Side-chain choices in a minibinder for UPF0237 protein DMF67_07600

The target is UPF0237 protein DMF67_07600 from Acidobacteriota, or possibly one domain of it. Its binding site lies mainly across β-strands, where aromatic and aliphatic side chains sit among polar and charged ones.

Target sequence: MEPVVGADGGARSRESPDTAAGHGEGRADRLIISVFGLDHPGIVAGVSQVLAEARCSIIDINQTVVSGKFAMVIVADISQARESAAALKDRFRGEGERLGVRVYAQREDLFNAMHRI

The binder is a helical protein of 71 residues that meets this site with its first two helices and a loop.

Starting binder sequence: SSYRELASILEDFFAAYLRNPSLRKLMRLALMVLLGAVEEGEEIPEPGDTEEQRERFRRMLERMMRTVDAN

Predicted starting complex, target first:
């Protein structure tokens, strides 16, 4: 018996059950979120708040502003999320509407499977 | 239309990427997400959006992605 710290007895794989579909770079427990629109204060805060409330970790964040237009891409770990990926996509859509920006979210593994890039 | 607005935004960022290669990662990830959204039909059409506009937008994304991948 050698639980990680008193949890399970097995060295149960740390991969969650929903990470089995990784094609190298695509992880089932990762969501890629993109944001586009006119720049204004509060965009990053609003998007990050959705992630925080859902217990998602930000793995990587990239953003820039060009000619008053905002673009951001976040890679998030949703393995500990309190909500399903589908529920998170709906919540990001609602947040985009509230902020007046376009928000898209895609599971990393599904994107890699569809595009073979 | 939604495709025209997005195309305008992306053209500005693509031009910025060409001048500043440090934006490559942002540009590549953004194109990947948008290609996925177009392919899955998750983008919500607006009045005036047509299948021709959607297809033109997709081809633009693919051209941009090829340039990003070649650099």
């Amino acid at each position: 018996m050698e639980p990680v710290v008193g949890a399970d007895g097995g060295a149960r794989s740390r991969e969650s059950p929903d990470t089995a579909a990784g094609h190298g770079e695509g992880r089932a427990d990762r969501l890629i979120i993109s944001v586009f629109g006119l720049d204004h204060p509060g965009i990053v805060a609003g998007v990050s708040q959705v992630l925080a409330e859902a217990r998602c970790s930000i793995i990587d964040i990239n953003q820039t502003v060009v000619s008053g237009k905002f673009a951001m891409v976040i890679v998030a770990d949703i393995s500990q999320a309190r909500e399903s990926a589908a529920a998170l996509k709906d919540r990001f859509r609602g947040e985009g509407e509230r902020l007046g920006v376009r928000v898209y979210a895609q599971r990393e593994d599904l994107f890699n499977a569809m595009h073979r890039i | 239309s939604s495709y025209r607005e997005l195309a305008s935004i992306l053209e500005d960022f693509f031009a910025a990427y060409l001048r500043n290669p440090s934006l490559r990662k942002l540009m590549r990830l953004a194109l990947m997400v948008l290609l996925g959204a177009v392919e899955e039909g998750e983008e919500i059409p607006e009045p005036g959006d047509t299948e021709e506009q959607r297809e033109r937008f997709r081809r633009m994304l693919e051209r941009m992605m090829r340039t990003v991948d070649a650099n």

All structures and effects on binding described here are computed, and none has been tested by experiment. Each mutant is compared with the parent sequence, meaning the best design so far, and its mutations are carried forward only if it ranks higher.

1. Leu35 to Gln changes a residue on binder helix 2 that only grazes target Phe111 and His115. Against the parent sequence, this mutant likely ties on predicted binding. The glutamine lies against His115 and hydrogen-bonds to it, but that bond may only repay the cost of taking the amide out of water. Leu35 stays.

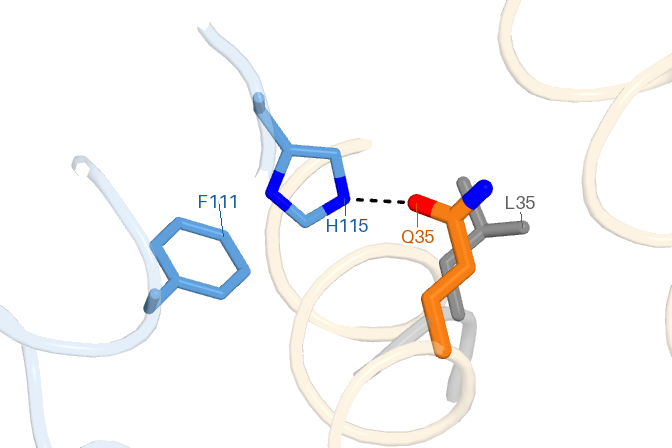
Binder Leu35 to Gln, with the old side chain gray, the new one orange, and target Phe111 and His115 blue. The close-ups each come from a single predicted structure, whose polar contacts are dashed; a bond that most other predictions lack is treated as absent in the text.

2. Ala30 to Leu and Leu34 to Tyr alter two helix 2 residues that touch target Phe36, with Leu34 also reaching target Tyr104. In this mutant, predicted binding is weaker than in the parent sequence. Leu30 meets target Val73 instead, and Tyr34 keeps Phe36 but loses Tyr104. The added bulk may disturb the fit, though neither mutation can be blamed alone.

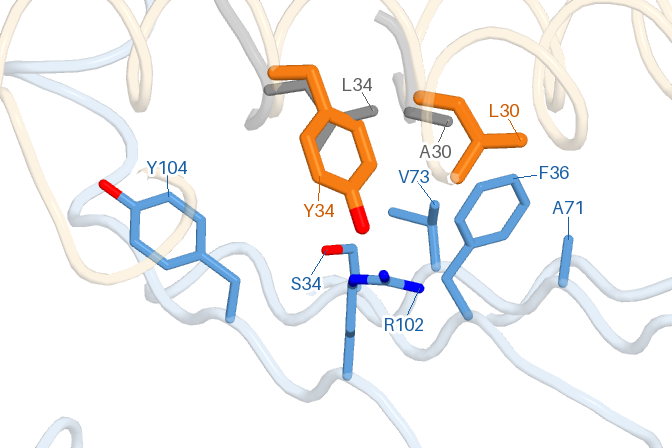
Ala30 to Leu and Leu34 to Tyr, with target Phe36, Val73 and Tyr104.

3. Phe13 to Pro comes with Glu43 to Tyr. Phe13, in helix 1, rests on target Thr64, Val66, Lys69, Phe70 and Ala71, while loop residue Glu43 forms a salt bridge with target Arg102 and a hydrogen bond with Tyr104. Grafting the pair onto the parent sequence greatly loosens its modeled grip. Pro13 reaches only Ala71, and Tyr43 lies against Tyr104 with both polar links gone. Proline also lacks a backbone NH, so it may distort the helix.

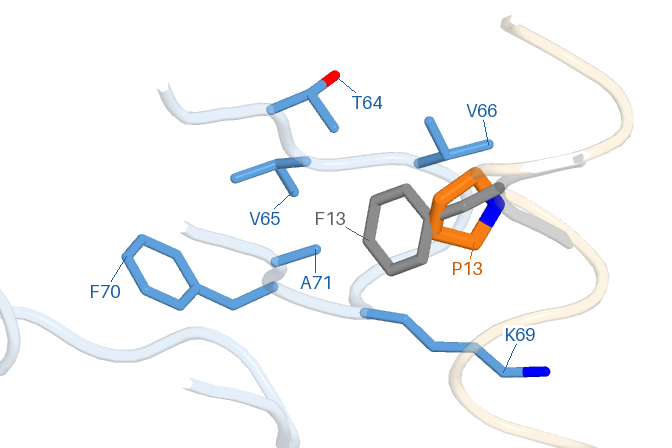
Phe13 to Pro, with target Thr64, Val66, Lys69, Phe70 and Ala71.

4. Ser2 to Val replaces a residue at the start of helix 1 that brushes target Arg102. If we introduce it, we see tighter predicted binding. Valine settles against Arg102, plausibly using the hydrocarbon part of that long side chain, although binder Phe13 loses some contacts in this model. Val2 joins the parent sequence.

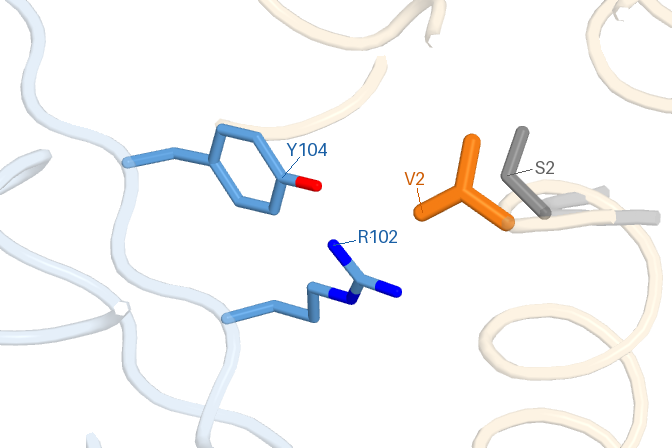
Ser2 to Val, with target Arg102 and Tyr104.

5. Leu35 to Trp and Glu39 to Met change helix 2 residues that both skim target Met114. The modeled interface is likely worse than that of the parent sequence. Trp35 leans on Met114, Met39 finds no stable partner, and binder Glu40 loses a salt bridge to target Lys89. The extra nonpolar surface may be too exposed to help.

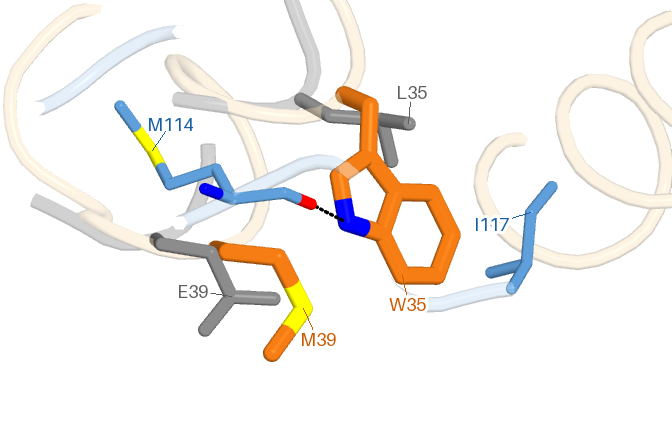
Leu35 to Trp and Glu39 to Met, with target Met114 and Ile117.

6. Ala16 to Phe is paired with Leu34 to Tyr. Ala16, in helix 1, touches target Val66, and Leu34 sits against target Phe36 and Tyr104. Introducing both sharply lowers the binder's predicted affinity. The mutant cannot be placed reliably on the target, so its contacts are unknown. Crowding by the rings is plausible, and both mutants containing Tyr34 fare poorly, but neither tests it alone.

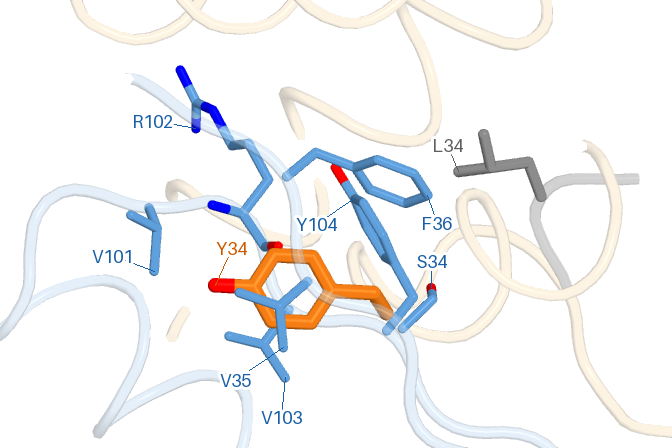
Leu34 to Tyr, laid onto the parent's pose, with target Phe36, Arg102 and Tyr104.

7. Leu6 to Ile and Leu10 to Lys both fall in helix 1. Leu6 contacts target Phe36, Arg102 and Tyr104, while Leu10 just reaches Phe36. Against the parent sequence, the pair is predicted to lose heavily on binding. No dependable binding geometry emerges. Isoleucine branches closer to the backbone and lysine brings charge near a nonpolar patch, so either could be responsible.

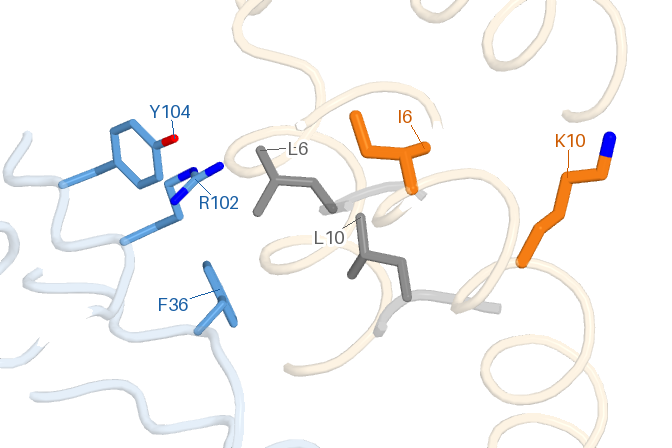
Leu6 to Ile and Leu10 to Lys, with target Phe36, Arg102 and Tyr104.

8. Met32 to Ala shortens a helix 2 side chain lying against target Phe111 and His115. In this mutant, computed binding is about as strong as in the parent sequence. Alanine still touches Phe111 and makes a backbone hydrogen bond with His115, suggesting that methionine's length is dispensable. With no clear gain, Met32 stays.

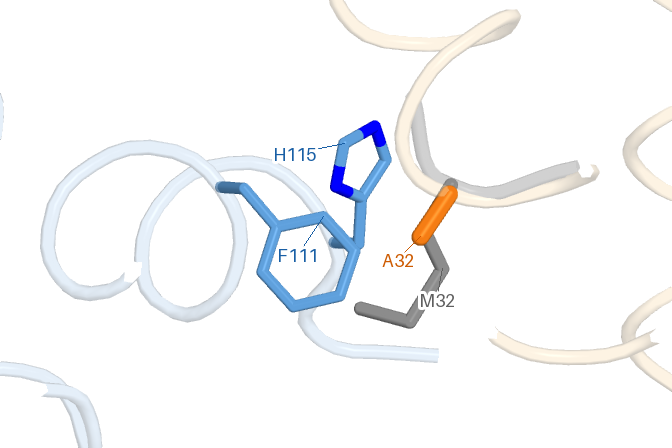
Met32 to Ala, with target Phe111 and His115.

9. Phe13 to Asp changes the helix 1 residue that, in the current parent, rests on target Thr64. Grafting it onto the parent sequence greatly loosens the predicted grip. The binder has no trustworthy placement in the model. A short, charged side chain probably cannot replace a ring on this largely nonpolar patch.

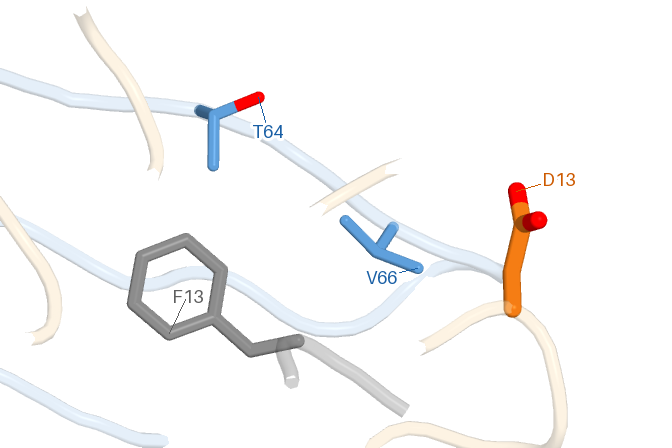
Phe13 to Asp, laid onto the parent's pose, with target Thr64 and Val66.

10. Leu35 to Arg replaces a leucine that now makes only glancing contact with target Met114. If we introduce it, we see tighter modeled binding. Arg35 hydrogen-bonds to target His115, while binder Phe13 gains contacts and binder Leu6 and Val33 lose some. Glutamine also bonded to His115 and only tied, so arginine's reach or charge may matter more than the bond itself. Arg35 is carried forward.

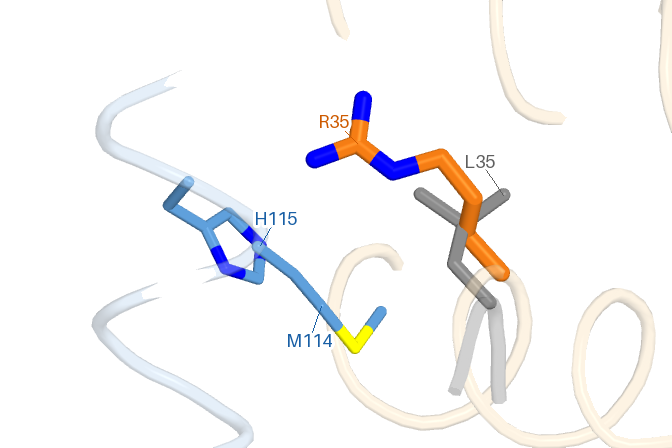
Leu35 to Arg, with target Met114 and His115.

11. Val33 to Glu alters a helix 2 residue that touches target Ser34 and Phe111 and makes a backbone hydrogen bond with Gln106. The computed interface is likely far worse than that of the parent sequence. No reliable complex is obtained, perhaps because binding would bury a carboxylate with no countercharge.

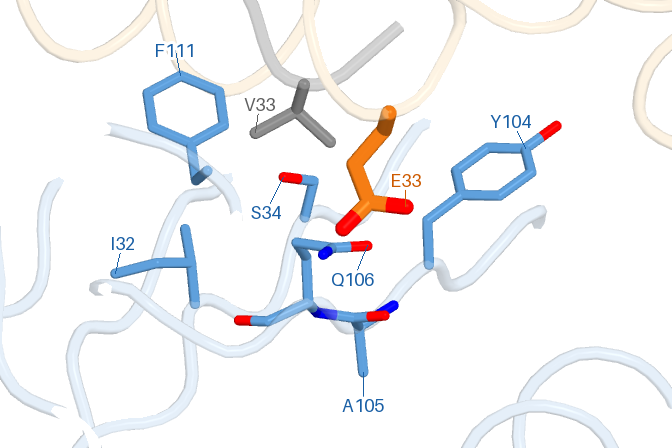
Val33 to Glu, with target Ile32, Ser34, Tyr104, Gln106 and Phe111.

12. Leu26 to Ser and Met32 to Tyr are both in helix 2. Leu26 covers target Asn62, Gln63 and Thr64, and Met32 meets target Phe111 and His115. Introducing them lowers predicted affinity by a wide margin. Ser26 scarcely reaches target Asn62 and Val73, and Tyr32 retains only His115. Lost leucine packing is a likely cause, but tolerance of alanine at position 32 does not mean that tyrosine is harmless.

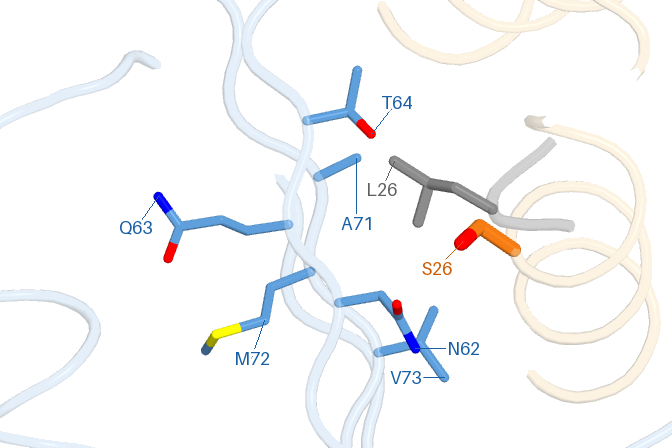
Leu26 to Ser, with target Asn62, Gln63, Thr64 and Val73.

13. Asp12 to His replaces a helix 1 residue that forms a salt bridge with target Lys69. Against the parent sequence, it likely loses on predicted binding. Histidine still touches Lys69, but the salt bridge disappears, as does the hydrogen bond from binder Ser8 to that lysine. A mostly neutral ring seems a poor substitute for the negative charge.

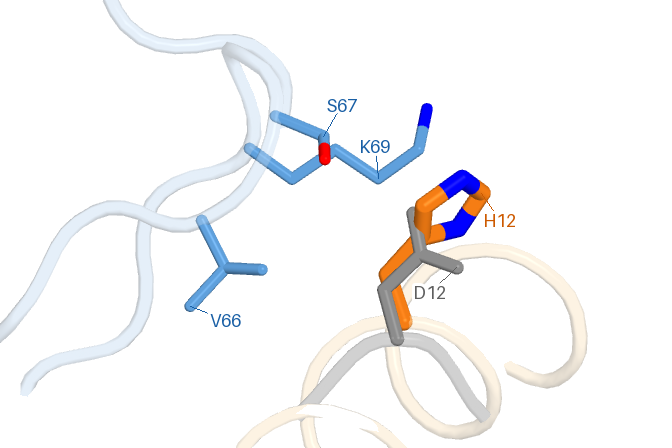
Asp12 to His, with target Val66, Ser67 and Lys69.

14. Lys25 to Asp comes with Ala37 to Leu, both in helix 2. Lys25 pairs with the charge of target Asp60 and touches Asn62, while Ala37 rests on target Tyr104. In this mutant, predicted binding is about as strong as in the parent sequence. Asp25 has no lasting contact, whereas Leu37 reaches target Gln106 as well as Tyr104. A loss and a gain may cancel, and neither mutation is kept.

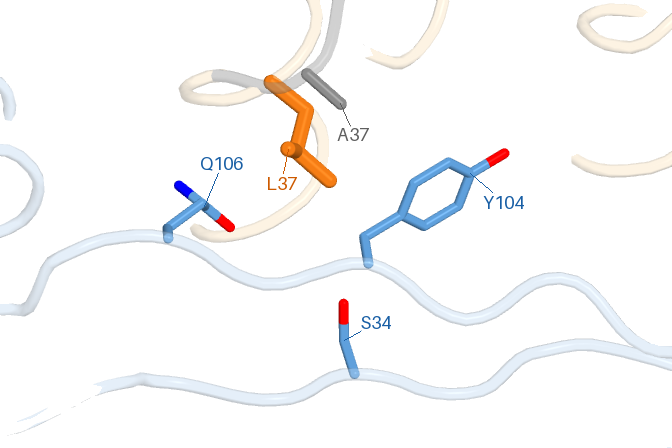
Ala37 to Leu, with target Ser34, Tyr104 and Gln106.

15. Glu40 to Asn, in helix 2, accompanies Glu43 to Ile in the loop. In this parent, Glu40 only brushes target Met114, and Glu43 lightly touches target Arg102 and Tyr104. Grafting both onto the parent sequence improves its modeled grip. Asn40 hydrogen-bonds to target Gln106, Ile43 lies against Tyr104, and binder Leu6 and Val33 regain contact with that ring. Exchanging loosely engaged charges for better-matched side chains probably helps, though the credit cannot be divided. Both are kept.

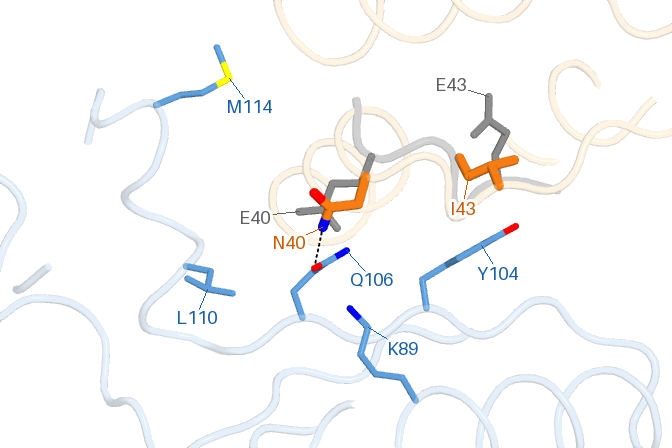
Glu40 to Asn and Glu43 to Ile, with target Tyr104, Gln106 and Met114.

16. Met65 to Trp changes a helix 3 residue with no persistent target contact. If we introduce it, we see roughly steady predicted binding. Tryptophan finds no partner on the target either, which probably explains the tie. Met65 stays.

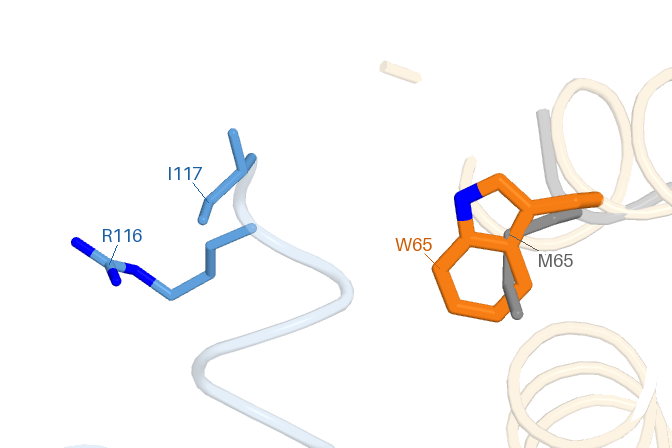
Met65 to Trp, with target Arg116 and Ile117.

The best design of the series carries Ser2 to Val, Leu35 to Arg, Glu40 to Asn and Glu43 to Ile. Its predicted binding is far better than that of the starting binder, and its interface is modeled with confidence.

Final binder sequence: SVYRELASILEDFFAAYLRNPSLRKLMRLALMVLRGAVENGEIIPEPGDTEEQRERFRRMLERMMRTVDAN

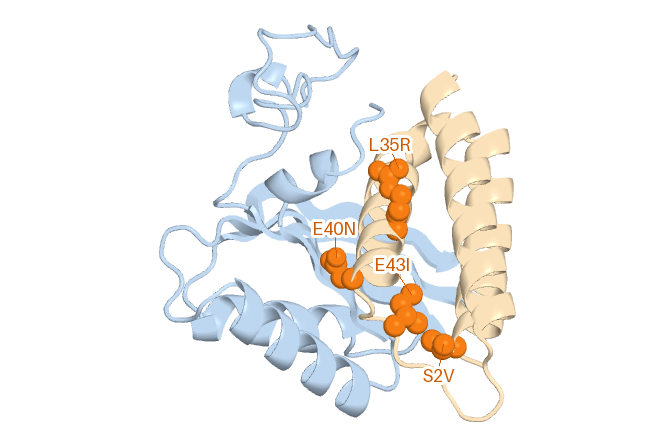
The final complex, with the target pale blue, the binder pale orange, and side chains that differ from the start as orange spheres.

For this target, the predictions favor a nonpolar face spread over two helices. Binder Leu6, Ile9, Ala30 and Leu34 gather around target Phe36. An aromatic ring at position 13 and a leucine at 26 cover the strands around target Thr64, and a compact, uncharged Val33 fits beside target Tyr104 and Phe111.

Around that face, they favor an acid at position 12 for target Lys69, a small nonpolar residue at 2 for target Arg102, and the combination of Asn40 and Ile43 for target Gln106 and Tyr104. Arginine is the best residue tried at 35, although its hydrogen bond is not a steady feature of the final model. Alanine at 32 and tryptophan at 65 make little difference.

The predictions argue against an acid at 13 or 33 and against histidine at 12. Paired mutations give less direct warnings against proline at 13, serine at 26, isoleucine at 6 with lysine at 10, and extra bulk at 16, 30 or 34.